The target is a protein annotated as polyketide cyclase / dehydrase and lipid transport.

Target sequence: MKDSRIDVVDETFVDAPPAVIRERVGDEAWAQQVWPHVRREVVRDRGVKGIRWAVTGQVSGEMEVWIEPWWDGAIVHHYLRGHRQPGAPRDVATRHTLRWKRAVHGLKDGLEGNSL

Starting nanobody, numbered sequentially along the chain: QVQLQESGGGLVQAGGSLRLSCAASGGDISDYNMAWFRQAPGKAREFAAGINAEDGSTDYEDSVKGRFTISRDNAKNTMYLQMNSLKPEDTAVYYCAAQFGPWRIDLSDQSIFRYWGKGTQVTVSS

Computed backbone of the complex, before any changes:
């Protein structure tokens, strides 16, 4: 029971307008590449503010992305909360976090273009 | 970017009332979960009252329930704490806190909140 609990939390600044970030996170091809280990069903869509999904697959629970405006960009909040399912890797949370960090940093580089 | 400034603290006799204000700038408070925490001398900071961004629902620590009322005025970008029937044990520094989120969170978990005011002293004399 306690060994299956998943609680991933991340906050990353992206130097891009919230609407641009939201469009990228909402792109199905992008989302499938970042989160191939779960199926996503939209529970709450707040447009430019973000989105919450119910997830199933290797993790059963909720996944969220929220976009907080911050000066010339945004703080992107990411949550995955739930339980690791039978047959999923024991390190699913670590793998999820690494996938997310790579994805959001790749988003920063592509959207921030002139900042590198 | 969000900045919070408390005001309205002071010295008041037991049984009296005060109204605390938390003025926000750099963000629209209608998008933020907000709360009041308080810290008495020599004690850990504790939750007093909170209000959710999503639906405006409120939560109160048991010792203040019925005496304190949290509210907000989105047009003035300000949150309030109306404190009635004050007791000496309400003496503390009161902090307002804010966390972005268009849905419900555990308002009593101070580790969730990114933005904090500097605090305002409330002293209740016997």
């Amino acid at each position: 029971m306690k060994d299956s609990r998943i609680d991933v939390v991340d906050e990353t600044f992206v130097d891009a307008p919230p609407a641009v970030i939201r469009e990228r996170v909402g792109d199905e091809a992008w989302a499938q590449q970042v989160w191939p280990h779960v199926r996503r069903e939209v529970v709450r869509d707040r447009g430019v503010k973000g989105i919450r999904w119910a997830v199933t697959g290797q993790v059963s629970g909720e996944m969220e992305v929220w976009i907080e405006p911050w000066w010339d960009g945004a703080i992107v909040h990411h949550y995955l909360r739930g339980h690791r399912q039978p047959g999923a890797p024991r390190d699913v949370a670590t793998r999820h976090t690494l996938r997310w960090k790579r994805a959001v940093h790749g988003l920063k580089d592509g959207l921030e273009g002139n900042s590198l | 970017q969000v900045q919070l400034q408390e005001s309205g603290g002071g010295l008041v006799q037991a049984g009296g009332s005060l109204r605390l204000s938390c003025a926000a700038s750099g963000g629209d408070i209608s998008d933020y979960n907000m709360a009041w925490f308080r810290q008495a001398p020599g004690k850990a900071r504790e939750f007093a009252a909170g209000i959710n961004a999503e639906d405006g629902s409120t939560d109160y620590e048991d010792s203040v329930k019925g005496r304190f009322t949290i509210s907000r005025d989105n047009a003035k970008n300000t949150m309030y704490l109306q404190m009635n029937s004050l007791k000496p044990e309400d003496t503390a520094v009161y902090y307002c806190a804010a966390q972005f989120g268009p849905w419900r969170i555990d308002l009593s978990d101070q580790s969730i909140f990114r933005y904090w005011g500097k605090g305002t002293q409330v002293t209740v004399s016997s």

All structures and binding outcomes here are predictions from modelling, and none has been measured.

The first mutation, I105F, is predicted to tighten the binder's hold on the target. In the binder's CDR3 loop, Ile105 has no steady contact with the target, whereas Phe105 rests against target Tyr79. The neighbouring binder residue Trp103 also gains contact with target Arg81. A larger, flat ring probably reaches surface that isoleucine cannot. This mutant becomes the running best.

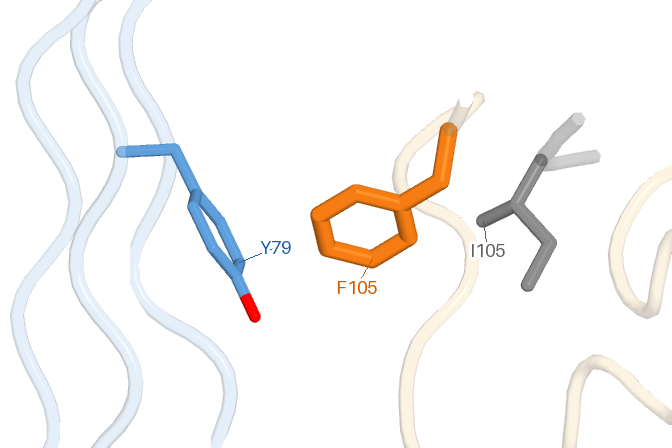
I105F beside target Tyr79, with the old side chain in gray, the new one in orange and target residues in blue. Dashes in these pictures mark polar contacts in a single prediction; only those that persist from model to model count as bonds in the text.

Three changes are made together in CDR3: G101Q, P102G and W103R. The predicted outcome for binding is an improvement. Gly101 has no steady contact, but Gln101 hydrogen-bonds to target Arg46 and lies against it and Trp66. Pro102 leans on target Trp66, while Gly102 only grazes the surface. Arg103 trades the tryptophan's packing against target Glu64, Tyr79 and Arg81 for a backbone hydrogen bond to Glu64, and brings a like charge near Arg81. The credit cannot be divided among the mutations, and all three are carried forward.

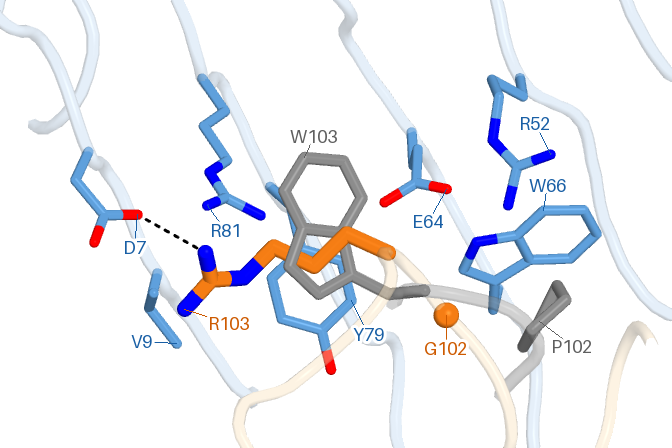
W103R and P102G, with target residues including Asp7, Glu64, Trp66, Tyr79 and Arg81.

The Q99K mutant is thought to be better able to bind the target than the running best. In CDR3, Gln99 hydrogen-bonds to target Glu11, and Lys99 makes a salt bridge with the same residue. Giving this acid an oppositely charged partner plausibly explains the gain, although the binder's framework Gln1 also picks up a hydrogen bond to target Trp71. Q99K joins the running best.

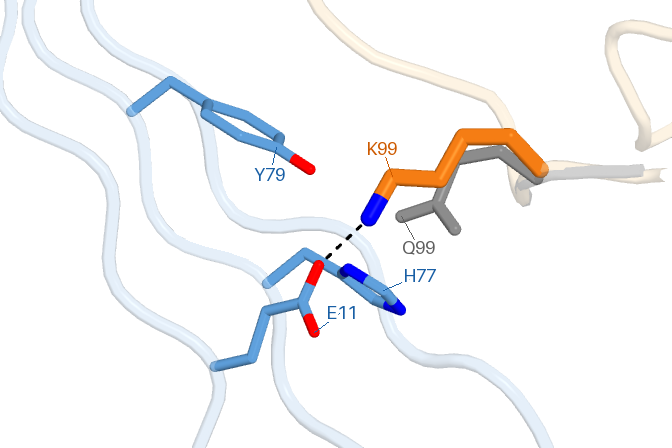
Q99K with target Glu11, His77 and Tyr79.

The expected effect on affinity of Y32F, R103Y and Y115W together is strongly detrimental. In the running best, Tyr32 of CDR1 and Tyr115 of CDR3 both hydrogen-bond to target Glu68, and Arg103 now shows a salt bridge to target Asp7. The mutations remove both of those hydroxyl groups and the positive charge. The mutant cannot be placed reliably on the target, so its contacts are unknown and no single mutation can be blamed. It is set aside.

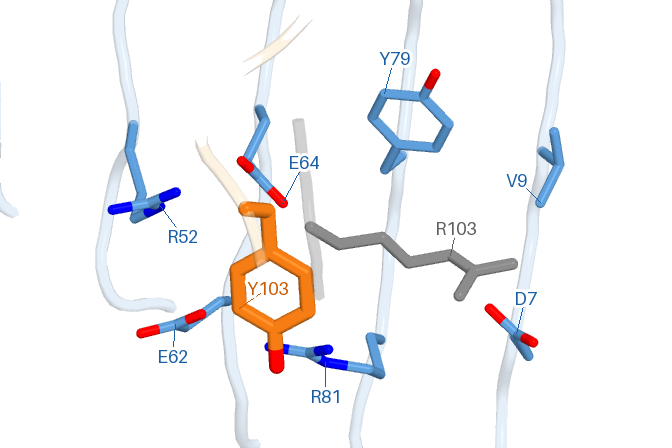
R103Y laid onto the earlier design's pose, near target Asp7, Glu64, Tyr79 and Arg81.

The G102T mutant is predicted to bind much worse than the running best. The binder's Gly102 only brushes target Arg52, Glu64, Trp66 and Tyr79, while Thr102 presses against Trp66, His77 and Tyr79. Elsewhere, binder Gln101 loses its packing with target Trp66, Glu54 its packing with Arg44, and Gln1 its hydrogen bond to Trp71. A side chain here seems to gain local contact by displacing other parts of the binder. Glycine stays.

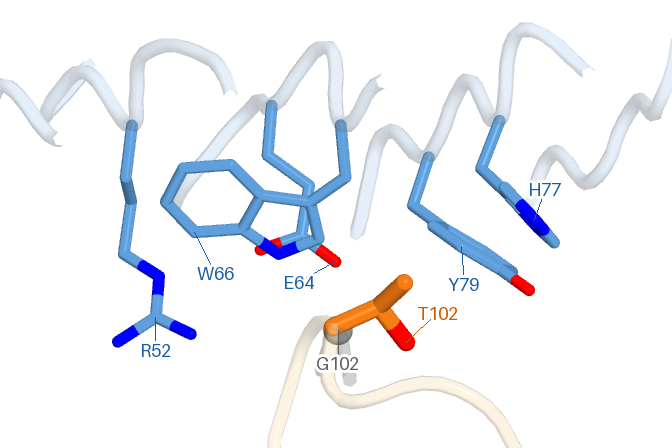
G102T among target Arg52, Glu64, Trp66, His77 and Tyr79.

In the model, G102L seems to hurt binding badly. Leu102 lies against target Arg46 and Trp66, and binder Asp28 gains a salt bridge to target Lys49. However, binder Gln101 again comes away from Trp66, and Glu54 in CDR2 loses both its packing and its salt bridge with target Arg44. Since a small polar residue and a larger hydrophobic one both fare poorly, the loop probably needs glycine's small size or backbone freedom. The mutation is dropped.

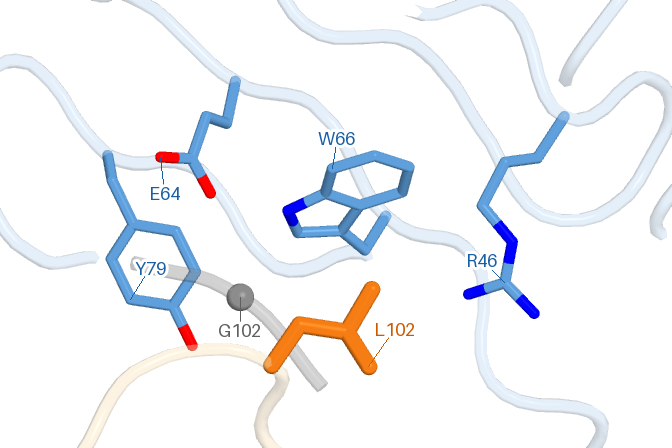
G102L with target Arg46, Glu64, Trp66 and Tyr79.

R103E leaves the binder's predicted hold looser than that of the running best. Glu103 keeps the backbone hydrogen bond to target Glu64 and turns the like-charge encounter with target Arg81 into a salt bridge. Yet it gives up arginine's bridge to Asp7 and contact with Tyr79, and it puts a negative charge near target Glu62 and Glu64. These acids appear to matter more than Arg81, a reminder to weigh every nearby charge. Arg103 is retained.

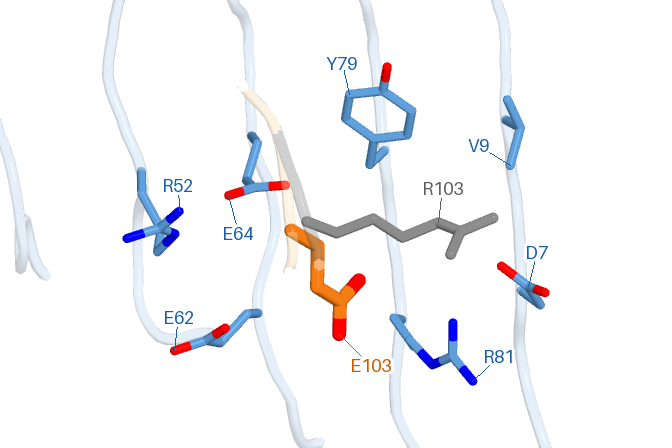
R103E with target Asp7, Glu62, Glu64, Tyr79 and Arg81.

A change is made at the next CDR3 position: R104D. The computed outcome for binding is a decline. Arg104 has only slight contact with target Arg81, while Asp104 sits near the like charge of target Glu62. Binder Arg103 loses its bonds to target Asp7 and Glu64, pairing with Glu62 and approaching Arg52 instead. Binder Lys99 gains a hydrogen bond to target Tyr79, and Gln1 loses its bond to Trp71. A residue with little contact of its own may still help position its neighbour. Arg104 stays.

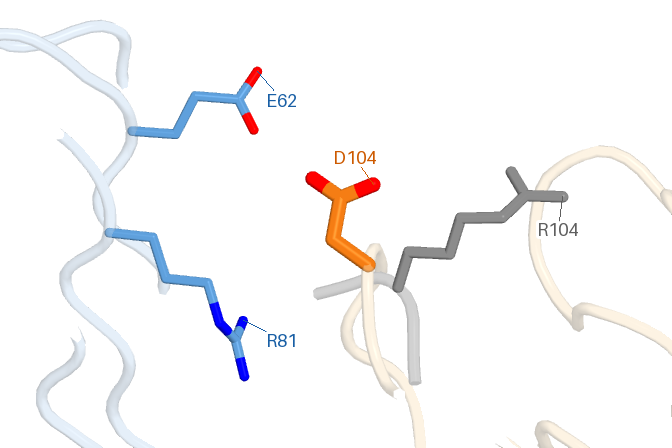
R104D with target Glu62 and Arg81.

The Y115N mutant is expected to be less able to bind the target. Tyr115 hydrogen-bonds to target Glu68 and nestles against both Glu68 and Trp70, whereas Asn115 hardly reaches either. Asparagine can donate a hydrogen bond, but it is probably too short to deliver one here, and it has no ring to set against the tryptophan. The running best is unchanged.

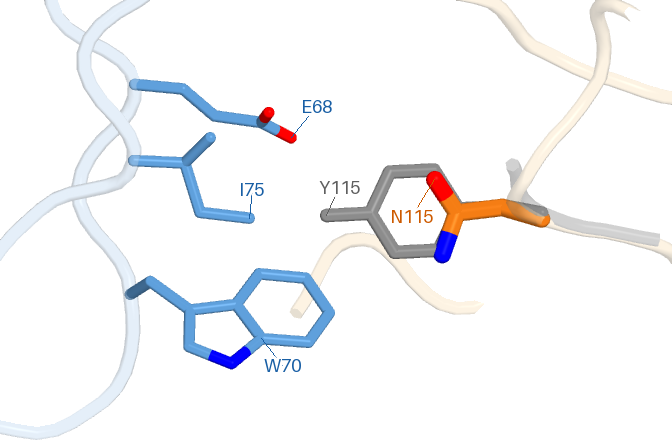
Y115N with target Glu68, Trp70 and Ile75.

The predicted effect on affinity of Y115M is detrimental. Met115 preserves contact with target Trp70 but loses the hydrogen bond and packing with Glu68, and binder Arg114 slips off target Ile75. Taken with the asparagine result, this suggests that neither polarity nor hydrophobic length is enough alone. Tyrosine supplies both, and it is kept.

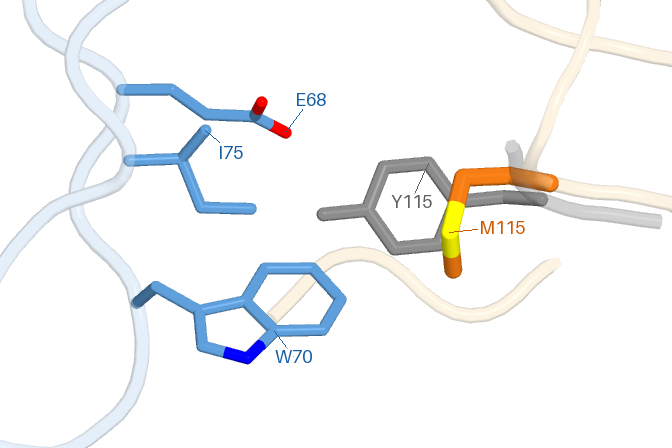
Y115M with target Glu68, Trp70 and Ile75.

The Y32N mutant is modelled as binding the target far worse. Tyr32 extends from CDR1 to lie against target Glu68 and hydrogen-bond to it. With Asn32, no dependable arrangement of the complex emerges, so there are no new contacts to inspect. Because this is a single mutation, it does point to Tyr32 as important, perhaps for the way its ring holds the hydroxyl beside the acid. Tyr32 remains.

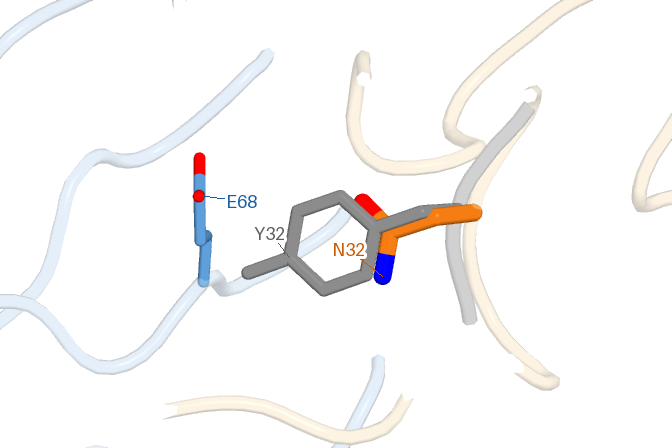
Y32N laid onto the earlier design's pose, beside target Glu68.

The combination of Y32R, K99E and Y115W seems, by prediction, to hurt binding severely. It replaces both binder tyrosines that bond to target Glu68, and it puts an acid where Lys99 pairs with target Glu11. Repulsion from Glu11 is plausible, but the mutant's position on the target is too uncertain to check this, and any of the mutations could contribute. None is adopted.

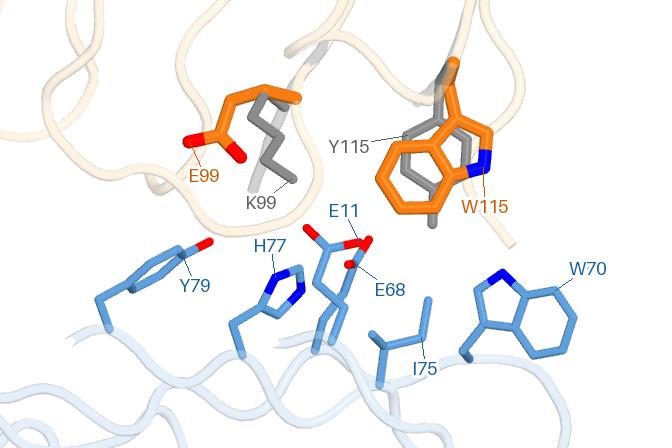
Y115W and K99E laid onto the earlier design's pose, near target Glu11, Glu68 and Trp70.

Together, K99H, G102H and R103N leave the predicted hold on the target much looser. His99 offers target Glu11 a hydrogen bond in place of a salt bridge. His102 fits against target Trp66 and Tyr79 and hydrogen-bonds to the latter, but binder Gln101 loses Trp66, as it does with threonine or leucine at 102. Asn103 merely skims target Arg52 and Glu64, without arginine's bridge to Asp7. Lost charge pairing and a crowded loop could both be responsible, and the mutant is discarded.

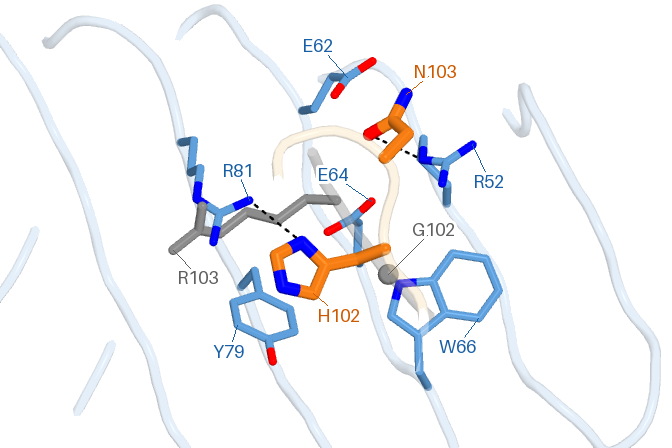
R103N and G102H, with the old binder laid onto the new pose, near target Arg52, Glu64, Trp66 and Tyr79.

A single change is made to the binder: R103F. The expected outcome for binding is a decline. Phe103 keeps the backbone hydrogen bond to target Glu64, spreads across Glu62, Glu64, Tyr79 and Arg81, and removes the like charge near Arg81. What it cannot make is the salt bridge to target Asp7. Glutamate also lacks that bridge, so the positive charge seems worth more here than extra packing. Arg103 is kept.

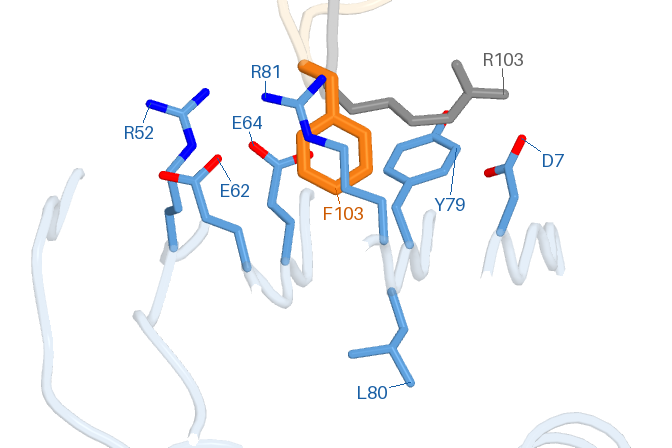
R103F with target residues including Asp7, Glu62, Glu64, Tyr79 and Arg81.

The mutant combining R104D, R114Y and Y115K is thought to be less able to bind the target. Tyr114 gives up arginine's contacts with target Glu11 and Ile75, instead hydrogen-bonding to Glu68 and lying against Glu68, Trp70 and His77. It thus partly takes over the role of Tyr115, while Lys115 only grazes Trp70. Asp104 again sits near target Glu62, and binder Arg103 again loses its bonds to Asp7 and Glu64. Since R104D is unfavourable alone, the effect of the other mutations is unclear. The running best stands.

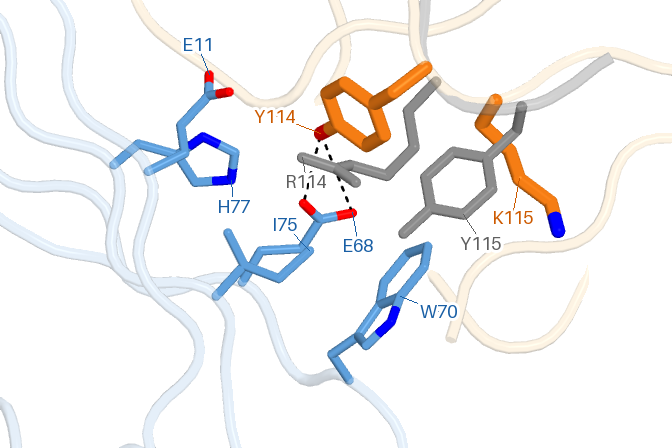
R114Y and Y115K with target Glu11, Glu68, Trp70, Ile75 and His77.

The computed effect on affinity of F100R, R103H and R114L together is strongly detrimental. In the running best, Phe100 of CDR3 sits against target Trp66, Ile67, Glu68 and His77, while Arg103 and Arg114 pair with target Asp7 and Glu11. The mutant replaces that ring and both arginines at once. No trustworthy model of its complex results, so the losses cannot be separated, and it is not carried forward.

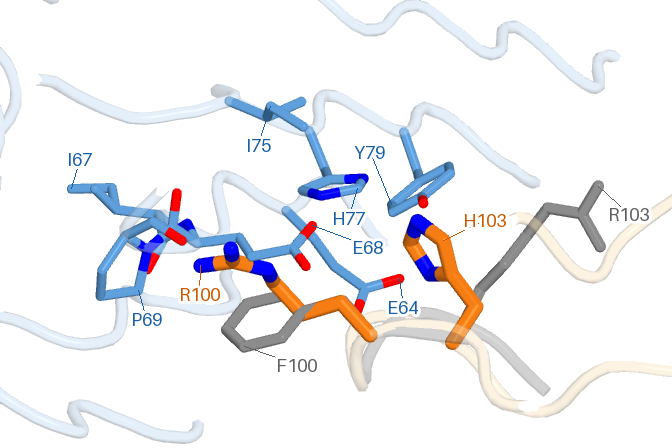
R103H and F100R laid onto the earlier design's pose, near target Glu64, Ile67, Glu68, His77 and Tyr79.

The F100K mutant is predicted to bind the target far worse. Lys100 might seem a suitable partner for target Glu68, but the modelling finds no convincing placement for this binder. A flexible, charged chain is probably a poor substitute for the flat, nonpolar ring that covers target Trp66, Ile67 and His77. Phe100 stays.

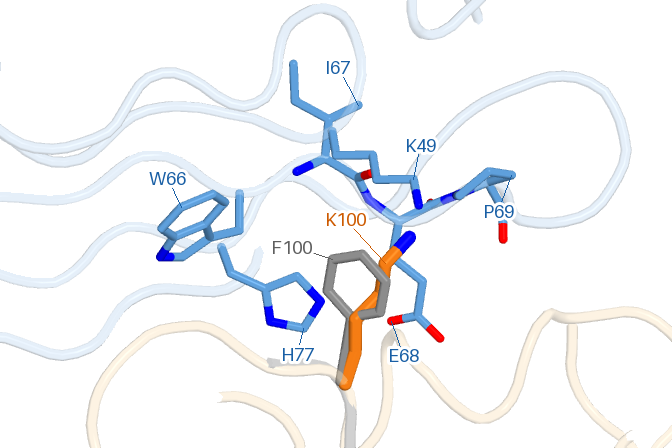
F100K laid onto the earlier design's pose, near target Trp66, Ile67, Glu68 and His77.

The overall best design carries Q99K, G101Q, P102G, W103R and I105F, all in CDR3. It is predicted to bind far better than the starting nanobody, and its interface is modelled with confidence.

Final sequence: QVQLQESGGGLVQAGGSLRLSCAASGGDISDYNMAWFRQAPGKAREFAAGINAEDGSTDYEDSVKGRFTISRDNAKNTMYLQMNSLKPEDTAVYYCAAKFQGRRFDLSDQSIFRYWGKGTQVTVSS

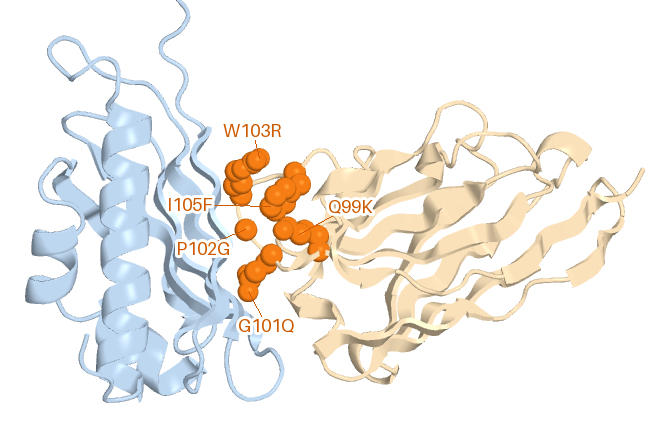
The whole final complex, with the target in pale blue, the binder in pale orange and the side chains that differ from the start as orange spheres.

The predictions favour a binder that covers this target's strands with aromatic rings and meets its acids with well-placed hydrogen bonds and positive charges. Binder Phe100 lies over target Trp66, Ile67 and His77, and Phe105 meets Tyr79. Tyrosines at binder positions 32 and 115 both hydrogen-bond to target Glu68, with Tyr115 also touching Trp70. Among the single mutations, replacing Tyr32, Phe100 or Gly102 carries the largest predicted cost.

Positive side chains are favoured at binder position 99, facing target Glu11 alongside Arg114, and at 103, reaching Asp7 despite the nearby Arg81. Glycine is preferred at 102, where it appears to let Gln101 settle against target Arg46 and Trp66. The final model also pairs binder Asp31 with target Arg46 and Lys49, Glu54 with Arg44 and Arg52, and Gln1 with Trp70 and Trp71, though no mutation tests these binder positions.

The predictions argue against acids at binder positions 103 and 104 near target Glu62, added bulk at 102, and the loss of the rings at 32, 100 and 115. They favour a new contact when the surrounding ones survive, so each gain needs to be weighed against what the rest of the binder gives up.